Q: The target is an RNA polymerase sigma factor from Bacillota: MDVSSIADWLSLFFQGVEAVDHELTLLIKEARGGSEEAFSALVSRYKGQVFRHAYAMMNDRGEAEDVAQEAFVKAFYSLSKLDNDFAFVSWLTRIVSNLCYDRLKKNKKNKYVQMENLEQNSLRHSSSPIDSSNTKLIIQEAMKKLSFEHRSALVLRDVQGYSYEEISGILKIPIGTVKSRINTARGILKKELSRGDENE

The starting nanobody, numbered sequentially along its chain, is: QVQLAESGGGLVQPGGSLRLSCSASGGNGSIIDMGWYRQAPGKQRELVASILLFLKGATNYADSVKGRFTISRDNVEKRVYLEMNNLKPEDTAVYYCNAESFIDDYWGQGTQVTVSS

Predicted starting complex, target first:
């Protein structure tokens, strides 16, 4: 596998890289003003991006659907807390990240009562461009080796396509920390994906 | 795999009313949005109305039907209705039920609505 293209691999597998769409500033303004029609349009526009983020973090379709729905529910009831229209996407992204954190923290506490095959059953008929069960398992196991902090930075960069500056703002960490987390995460994945190829 | 069952189409005079119904069954994913699209001969399929199946049911309407059509839902049965009032000849089309999850779209077979004197 071409190790210089880990980001390309993640983008293809998770159908990522379509980054922030700033053309919707008017729609966001209308939704902040109380338009339910505008909010419905925002859900339609961002449902795929929100799901892909959650799925890359949770590695379970059912958990990702639950996170995505809860993110839009929280957004709906918290829209007045948004400082300006240009912050909507990063604000929504932070909601998704926090929900993923909370669920992963709970899953870690309950791992011995967790059904071992739940994640495998929830991935049937994935919409990923790379949808072989063998490739999927390899990527899933590699992503599981990442800490939450490394995985979060990697997903925002290589699946969602945010700049380092945007990621720094979303995660509330210094830009140098963003760069180091992404570099470390890519290194870990490179090693794990090479091992996955050998185990086939 | 989600299956959609549509009903309520037919022939009606201008100014008349129809009520379309669509139910969703099956599938493993959560349906988050349902609605109606229409396609007249030689034209592109266009959104008519949609409604979220979560939250308080935020709706979206095409400008051409606002004030005349009303979409509503029954989340218990995963069913949506389109009340079409003051129908015009330009509303003549095949109407398709649509259901969406976060990653998949599902479509009904379509039901003909014809508005003609």
């Amino acid at each position: 596998m071409d190790v210089s293209s880990i980001a390309d691999w993640l983008s293809l597998f998770f159908q990522g890289v379509e980054a922030v769409d700033h053309e919707l500033t008017l729609l966001i303004k209308e939704a902040r003003g109380g338009s339910e029609e505008a909010f419905s349009a925002l859900v339609s526009r961002y449902k795929g991006q929100v799901f892909r983020h959650a799925y890359a973090m949770m590695n379970d379709r059912g958990e990702a659907e639950d996170v995505a729905q809860e993110a839009f529910v929280k957004a709906f009831y918290s829209l007045s807390k948004l400082d300006n229209d240009f912050a909507f996407v990063s604000w929504l992204t932070r909601i998704v990240s926090n929900l993923c954190y909370d669920r992963l923290k709970k899953n870690k506490k309950n791992k011995y009562v967790q059904m071992e095959n739940l994640e495998q059953n929830s991935l049937r008929h994935s919409s990923s461009p790379i949808d072989s069960s063998n490739t999927k398992l390899i990527i899933q196991e590699a992503m599981k080796k990442l800490s939450f902090e490394h995985r979060s930075a990697l997903v925002l960069r290589d699946v969602q396509g945010y700049s380092y500056e945007e990621i720094s703002g979303i995660l509330k960490i210094p830009i140098g920390t963003v760069k180091s987390r992404i570099n470390t995460a890519r290194g870990i994945l490179k090693k794990e994906l090479s091992r996955g190829d050998e185990n086939e | 795999q989600v299956q959609l069952a549509e009903s309520g189409g037919g022939l009606v005079q201008p100014g008349g009313s129809l009520r379309l119904s669509c139910s969703a069954s099956g599938g493993n994913g959560s349906i988050i949005d349902m609605g109606w699209y229409r396609q007249a001969p030689g034209k592109q399929r266009e959104l008519v109305a949609s409604i979220l199946l979560f939250l308080k049911g935020a709706t979206n309407y095409a400008d051409s039907v606002k004030g005349r059509f009303t979409i509503s839902r029954d989340n218990v049965e995963k069913r949506v209705y389109l009340e079409m009032n003051n129908l015009k000849p330009e509303d003549t089309a095949v109407y398709y039920c649509n259901a969406e999850s976060f990653i998949d779209d599902y479509w009904g077979q379509g039901t003909q609505v014809t508005v003609s004197s």

A: All structures and outcomes here come from computed predictions, not measurements.

Q: What do G29N in CDR1 and S101N in CDR3 do together?

A: They are expected to leave affinity about the same. The binder's Gly29 only grazes the target's Arg61 and Glu65, and Asn29 finds no steady partner. Asn101 loses the hydrogen bond that Ser101 makes to the backbone of target Lys47, apparently at little net cost. The starting design remains the template, the best design so far.

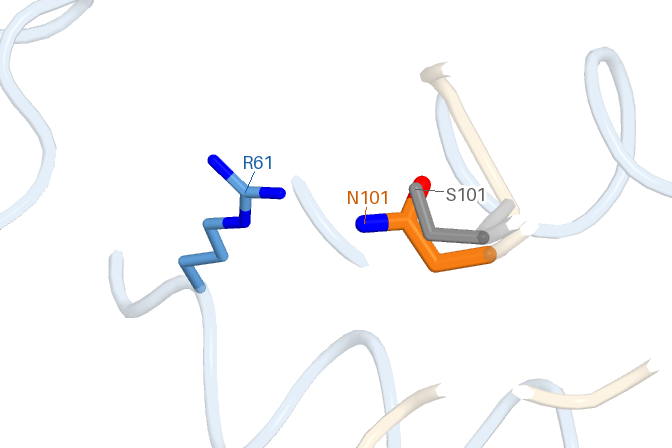
S101N is shown near Arg61, with the old side chain gray, the new one orange and target residues blue. The close-ups each come from a single predicted structure, whose polar contacts are dashed; the text counts only contacts that most of the models share.

Q: What about K56P in CDR2?

A: This change is computed to be favorable and enters the template. Lys56 merely brushes target Tyr77, and Pro56 lightly touches Glu36, Phe76 and Tyr77, while the binder's Ala58 loosens against Glu36. These contacts don't explain the gain, though proline may steady the loop by restricting its backbone.

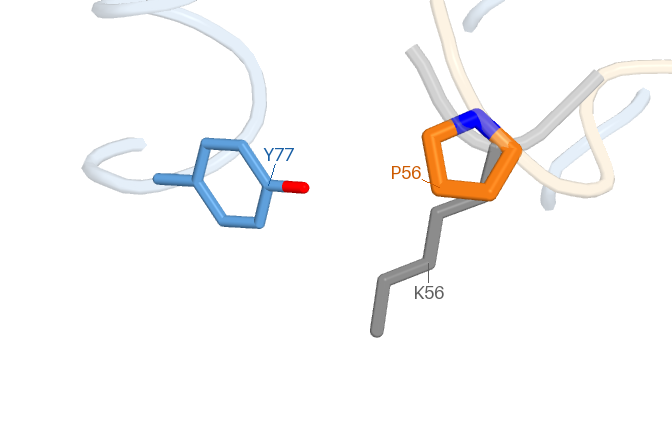
K56P is shown beside target Tyr77.

Q: How do F102R and D104Q in CDR3 fare?

A: They are expected to reduce affinity sharply, and no reliable binding arrangement emerges. In the template, Phe102 nestles among the target's Lys47, Phe51, Glu65, Ala68, Gln69 and Phe72, while Asp104 forms a salt bridge with Arg61. Burying a charge in place of the ring could be costly, but the salt bridge is removed too, so the blame cannot be divided.

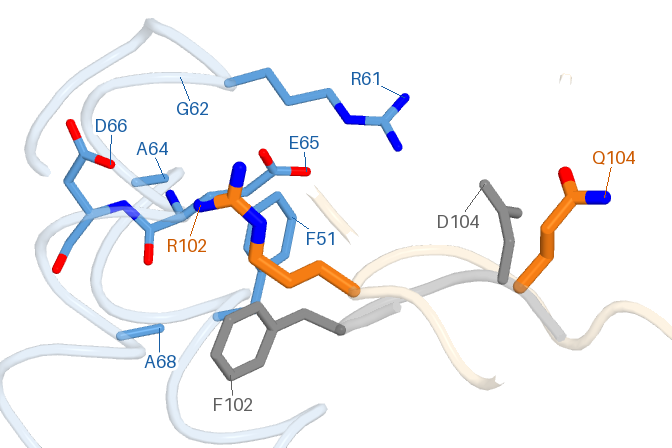
F102R and D104Q are laid onto the earlier design's pose, near target residues including Phe51, Arg61 and Glu65.

Q: And F54V in CDR2?

A: It is computed to be strongly unfavorable. Phe54 lies across the target's Gln69, Phe72 and Val73, whereas Val54 reaches only Gln69. Although the binder's Ile32 settles against Lys47, valine seems too short to cover this hydrophobic patch. Phe54 stays.

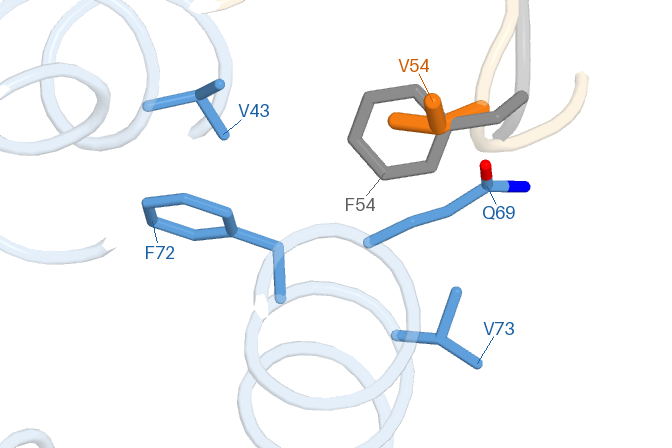
F54V is shown with target Val43, Gln69, Phe72 and Val73.

Q: What happens with G57K in CDR2 plus F102Q?

A: A large drop in affinity is expected, and the variant cannot be placed confidently on the target. Gly57 has only a glancing contact with target Glu36, so replacing the well-enclosed Phe102 ring with a polar amide is the likelier cause. Lys57 may also contribute.

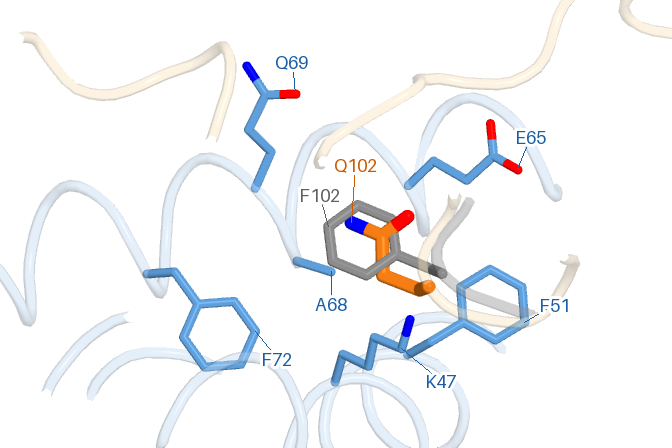
F102Q is shown among target Lys47, Phe51, Glu65, Ala68, Gln69 and Phe72.

Q: What does I32G in CDR1 do?

A: The change is computed to be highly unfavorable, leaving no dependable model of the complex. Ile32 only skims the target's Lys47 and Gln69 in this template, so its contacts don't account for that. It may support the neighboring loops, or glycine may make CDR1 too flexible.

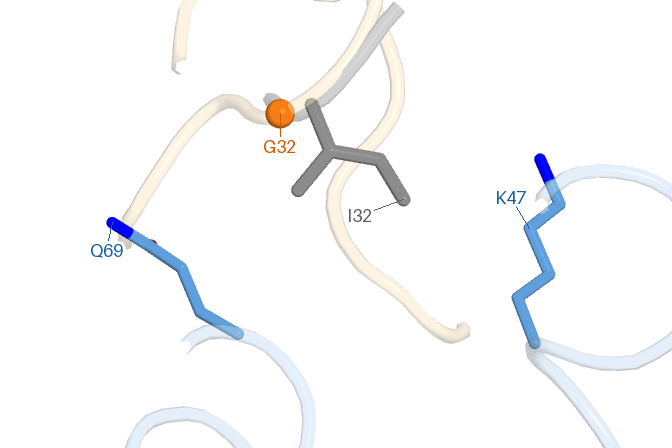
I32G is shown near target Lys47 and Gln69.

Q: How about I103V with D105S, both in CDR3?

A: The pair is expected to enhance affinity, and both changes join the template. Ile103 rests against the target's Phe51 and Arg61, while the smaller Val103 keeps just Phe51. Neither Asp105 nor Ser105 touches the target consistently. The contacts offer no clear reason for the gain, and neither change can be credited alone.

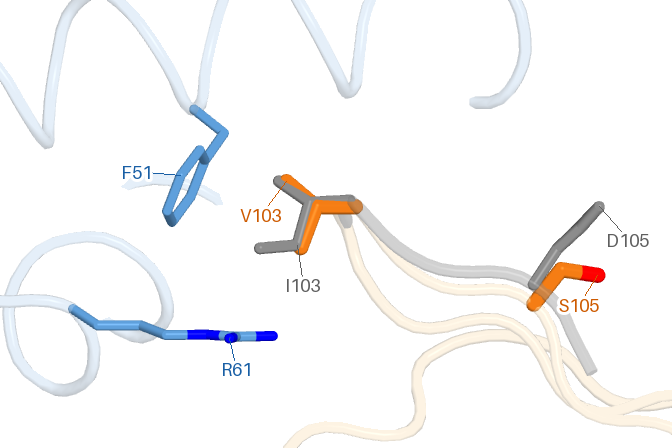
I103V and D105S are shown with target Phe51 and Arg61.

Q: What comes of G57Y in CDR2 with E100F in CDR3?

A: This variant is computed to be very unfavorable. Glu100 forms a salt bridge with target Lys47, which the uncharged Phe100 hardly reaches. Tyr57 makes no lasting contact, where glycine grazed Glu36. The lost charge pair is a plausible cause, though the two changes aren't separated.

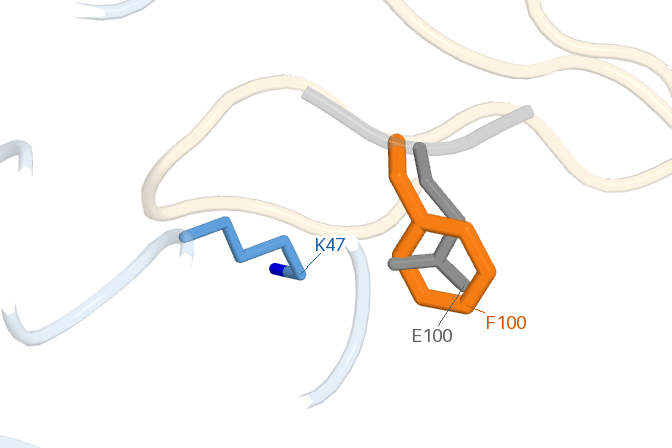
E100F is shown beside target Lys47.

Q: And L52Y in CDR2?

A: It is expected to reduce affinity greatly. Tyr52 keeps leucine's contacts with the target's Ser40 and Val43 and adds hydrogen bonds to the backbone of Ser40 and Ser44. The binder's Pro56 also comes to rest on Phe76, but Ser101 loses its hydrogen bond to Lys47. The bulkier ring may shift how the binder sits, so added hydrogen bonds need not mean a better fit.

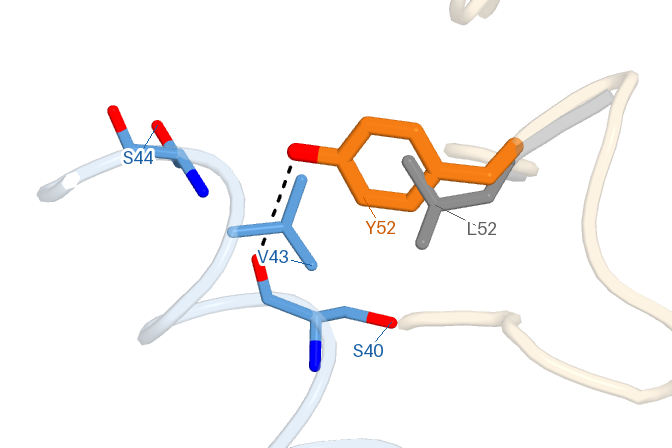
L52Y is shown with target Ser40, Val43 and Ser44.

Q: What about T59Y in CDR2 together with E100Y?

A: Together they are computed to be strongly unfavorable. Tyr59, like threonine, only brushes the target's Glu36 and Glu37, and it loses a faint contact with Ser40. Tyr100 does lie against Lys47, but that contact probably cannot replace glutamate's salt bridge.

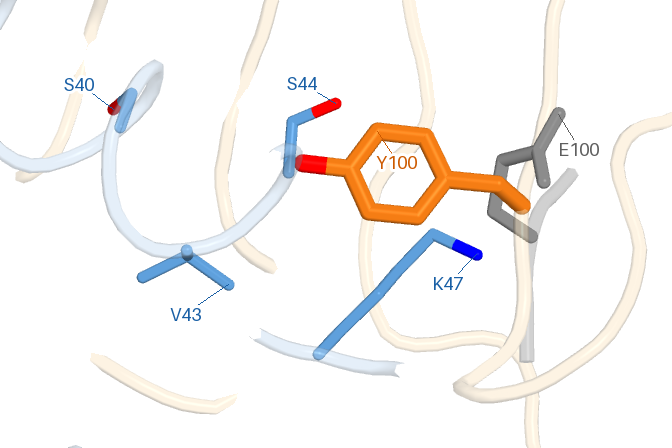
E100Y is shown with target Ser40, Val43, Ser44 and Lys47.

Q: How do G57Q and A58V in CDR2 turn out?

A: Affinity is expected to be enhanced, and the template takes both. Gly57 and Ala58 scarcely touch the target. Gln57 now leans on its Phe76 and hydrogen-bonds to Tyr77, while Val58 fits against Glu36, Phe39, Ser40 and Phe76.

Elsewhere, the binder's Leu52 shifts from Ser40 to Phe39, Leu55 leaves Phe39, Ile32 meets Lys47, and Asp104 loses its salt bridge to Arg61. Fuller coverage of the target's aromatic patch probably outweighs the losses, though each change's share is unknown.

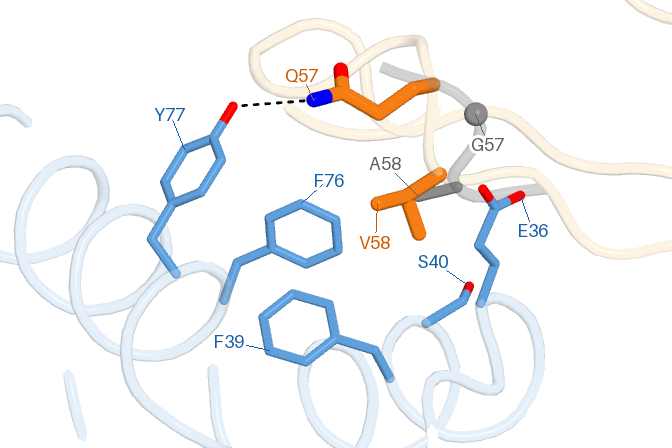
G57Q and A58V are shown with target Glu36, Phe39, Ser40, Phe76 and Tyr77.

Q: What does F102A do by itself?

A: It is computed to be unfavorable by a wide margin. Of the target residues surrounding the ring, alanine retains only Phe51. The binder's Asn60 also parts from Glu37, and neither a new Ser30 contact with Glu65 nor the restored Asp104 salt bridge with Arg61 compensates. As a lone change, this shows that Phe102 matters, presumably because it fills the pocket.

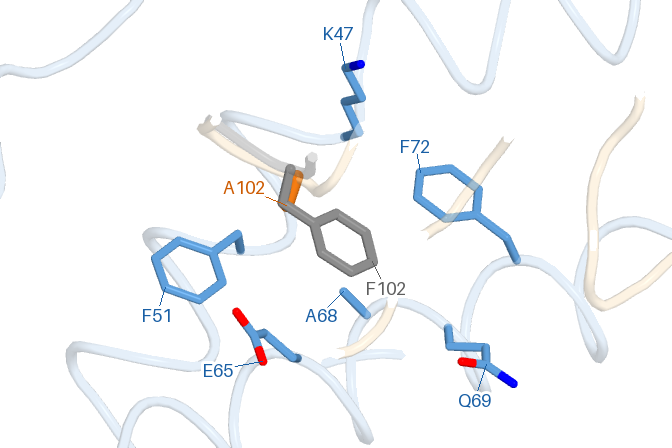
F102A is shown among target Lys47, Phe51, Glu65, Ala68, Gln69 and Phe72.

Q: And S50Y in CDR2 combined with E100Y?

A: These are expected to reduce affinity substantially. Ser50 grazes target Ser40, and Tyr50 does little more, brushing Ser44 as well. Tyr100 gives up the salt bridge with Lys47, and Ser101 loses its hydrogen bond there. The binder's Asp33 pairs with Lys47 instead, apparently without making up the loss. Glu100 again looks valuable, though it is never changed alone.

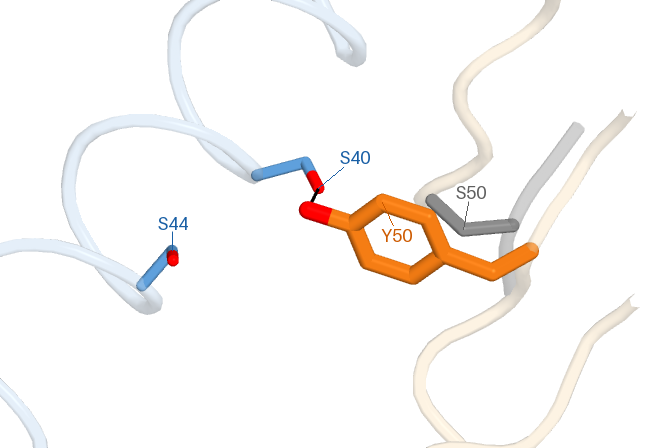
S50Y is shown near target Ser40 and Ser44.

Q: What is the effect of L52F with F102W?

A: The combination is computed to be unfavorable, though less severely than the earlier changes at either position. Trp102 touches the same target residues as Phe102. Phe52 keeps leucine's contact with Val43 but trades Phe39 for Ser40. Either larger side chain could be crowding its site, and the template keeps Leu52 and Phe102.

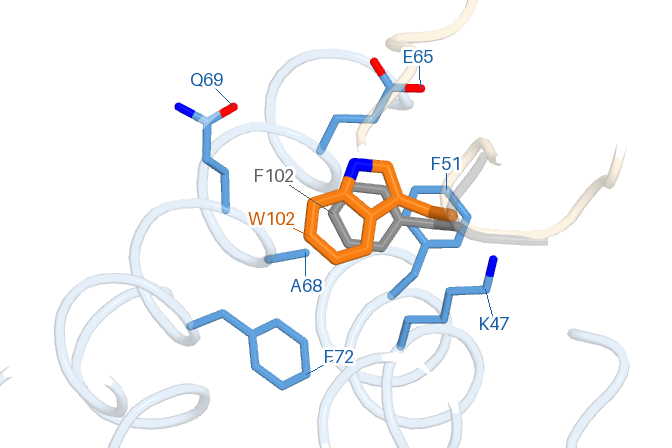
F102W is shown among target Lys47, Phe51, Glu65, Ala68, Gln69 and Phe72.

Q: What about G29R in CDR1 with L55I in CDR2?

A: Their net effect is computed to be roughly neutral, so the template stands. Arg29 brings a positive charge near the target's Arg61, which glycine only grazed. Ile55 keeps leucine's contacts with Val73 and Phe76 but loses Tyr77, while the binder's Ser30 moves against Glu65. The effects may be small or may cancel.

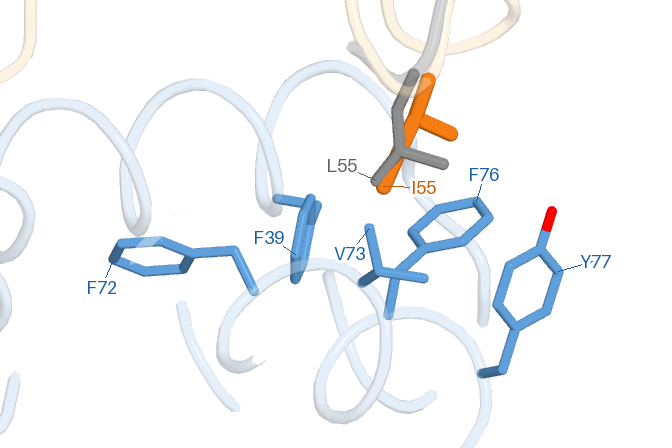
L55I is shown with target Phe39, Phe72, Val73, Phe76 and Tyr77.

Q: Which design is best overall?

A: The one carrying K56P, G57Q, A58V, I103V and D105S. It is expected to have much higher affinity than the start, and its interface is predicted with confidence: QVQLAESGGGLVQPGGSLRLSCSASGGNGSIIDMGWYRQAPGKQRELVASILLFLPQVTNYADSVKGRFTISRDNVEKRVYLEMNNLKPEDTAVYYCNAESFVDSYWGQGTQVTVSS

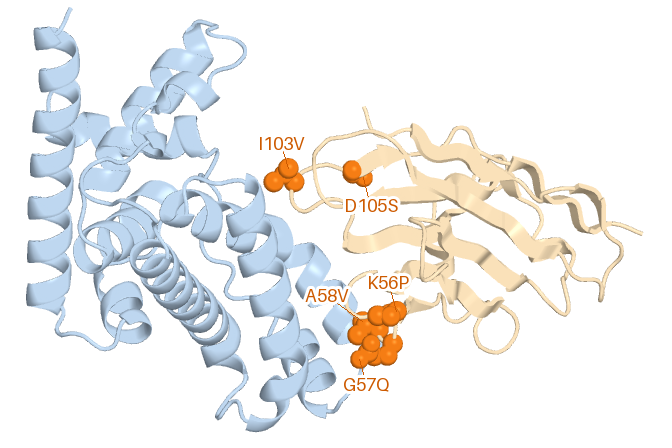
The final complex is shown with the target pale blue, the binder pale orange and side chains that differ from the start as orange spheres.

Q: What does this target want from a binder?

A: The predictions favor aromatic rings on its helical face: the binder's Phe102 in the pocket around target Phe51, Ala68 and Phe72, and Phe54 across Gln69, Phe72 and Val73. Around these they favor aliphatic side chains, with Leu52 on Phe39 and Val43, Leu55 on Val73, Phe76 and Tyr77, Val58 on Phe39 and Phe76, and Val103 on Phe51. Ile32 and Pro56 are favored too, possibly for loop shape.

Polar partners complete the modelled interface. The binder's Glu100 pairs with target Lys47 and its framework Lys66 with Glu37, while Gln57 hydrogen-bonds to Tyr77, Ser30 to Glu65 and Ser101 to the Lys47 backbone.

The predictions argue against shrinking Phe54 or Phe102, putting glycine at 32 or putting tyrosine at 52. Less certainly, because the evidence comes from paired changes, they also disfavor polar or charged residues at 102 and an aromatic ring in place of Glu100.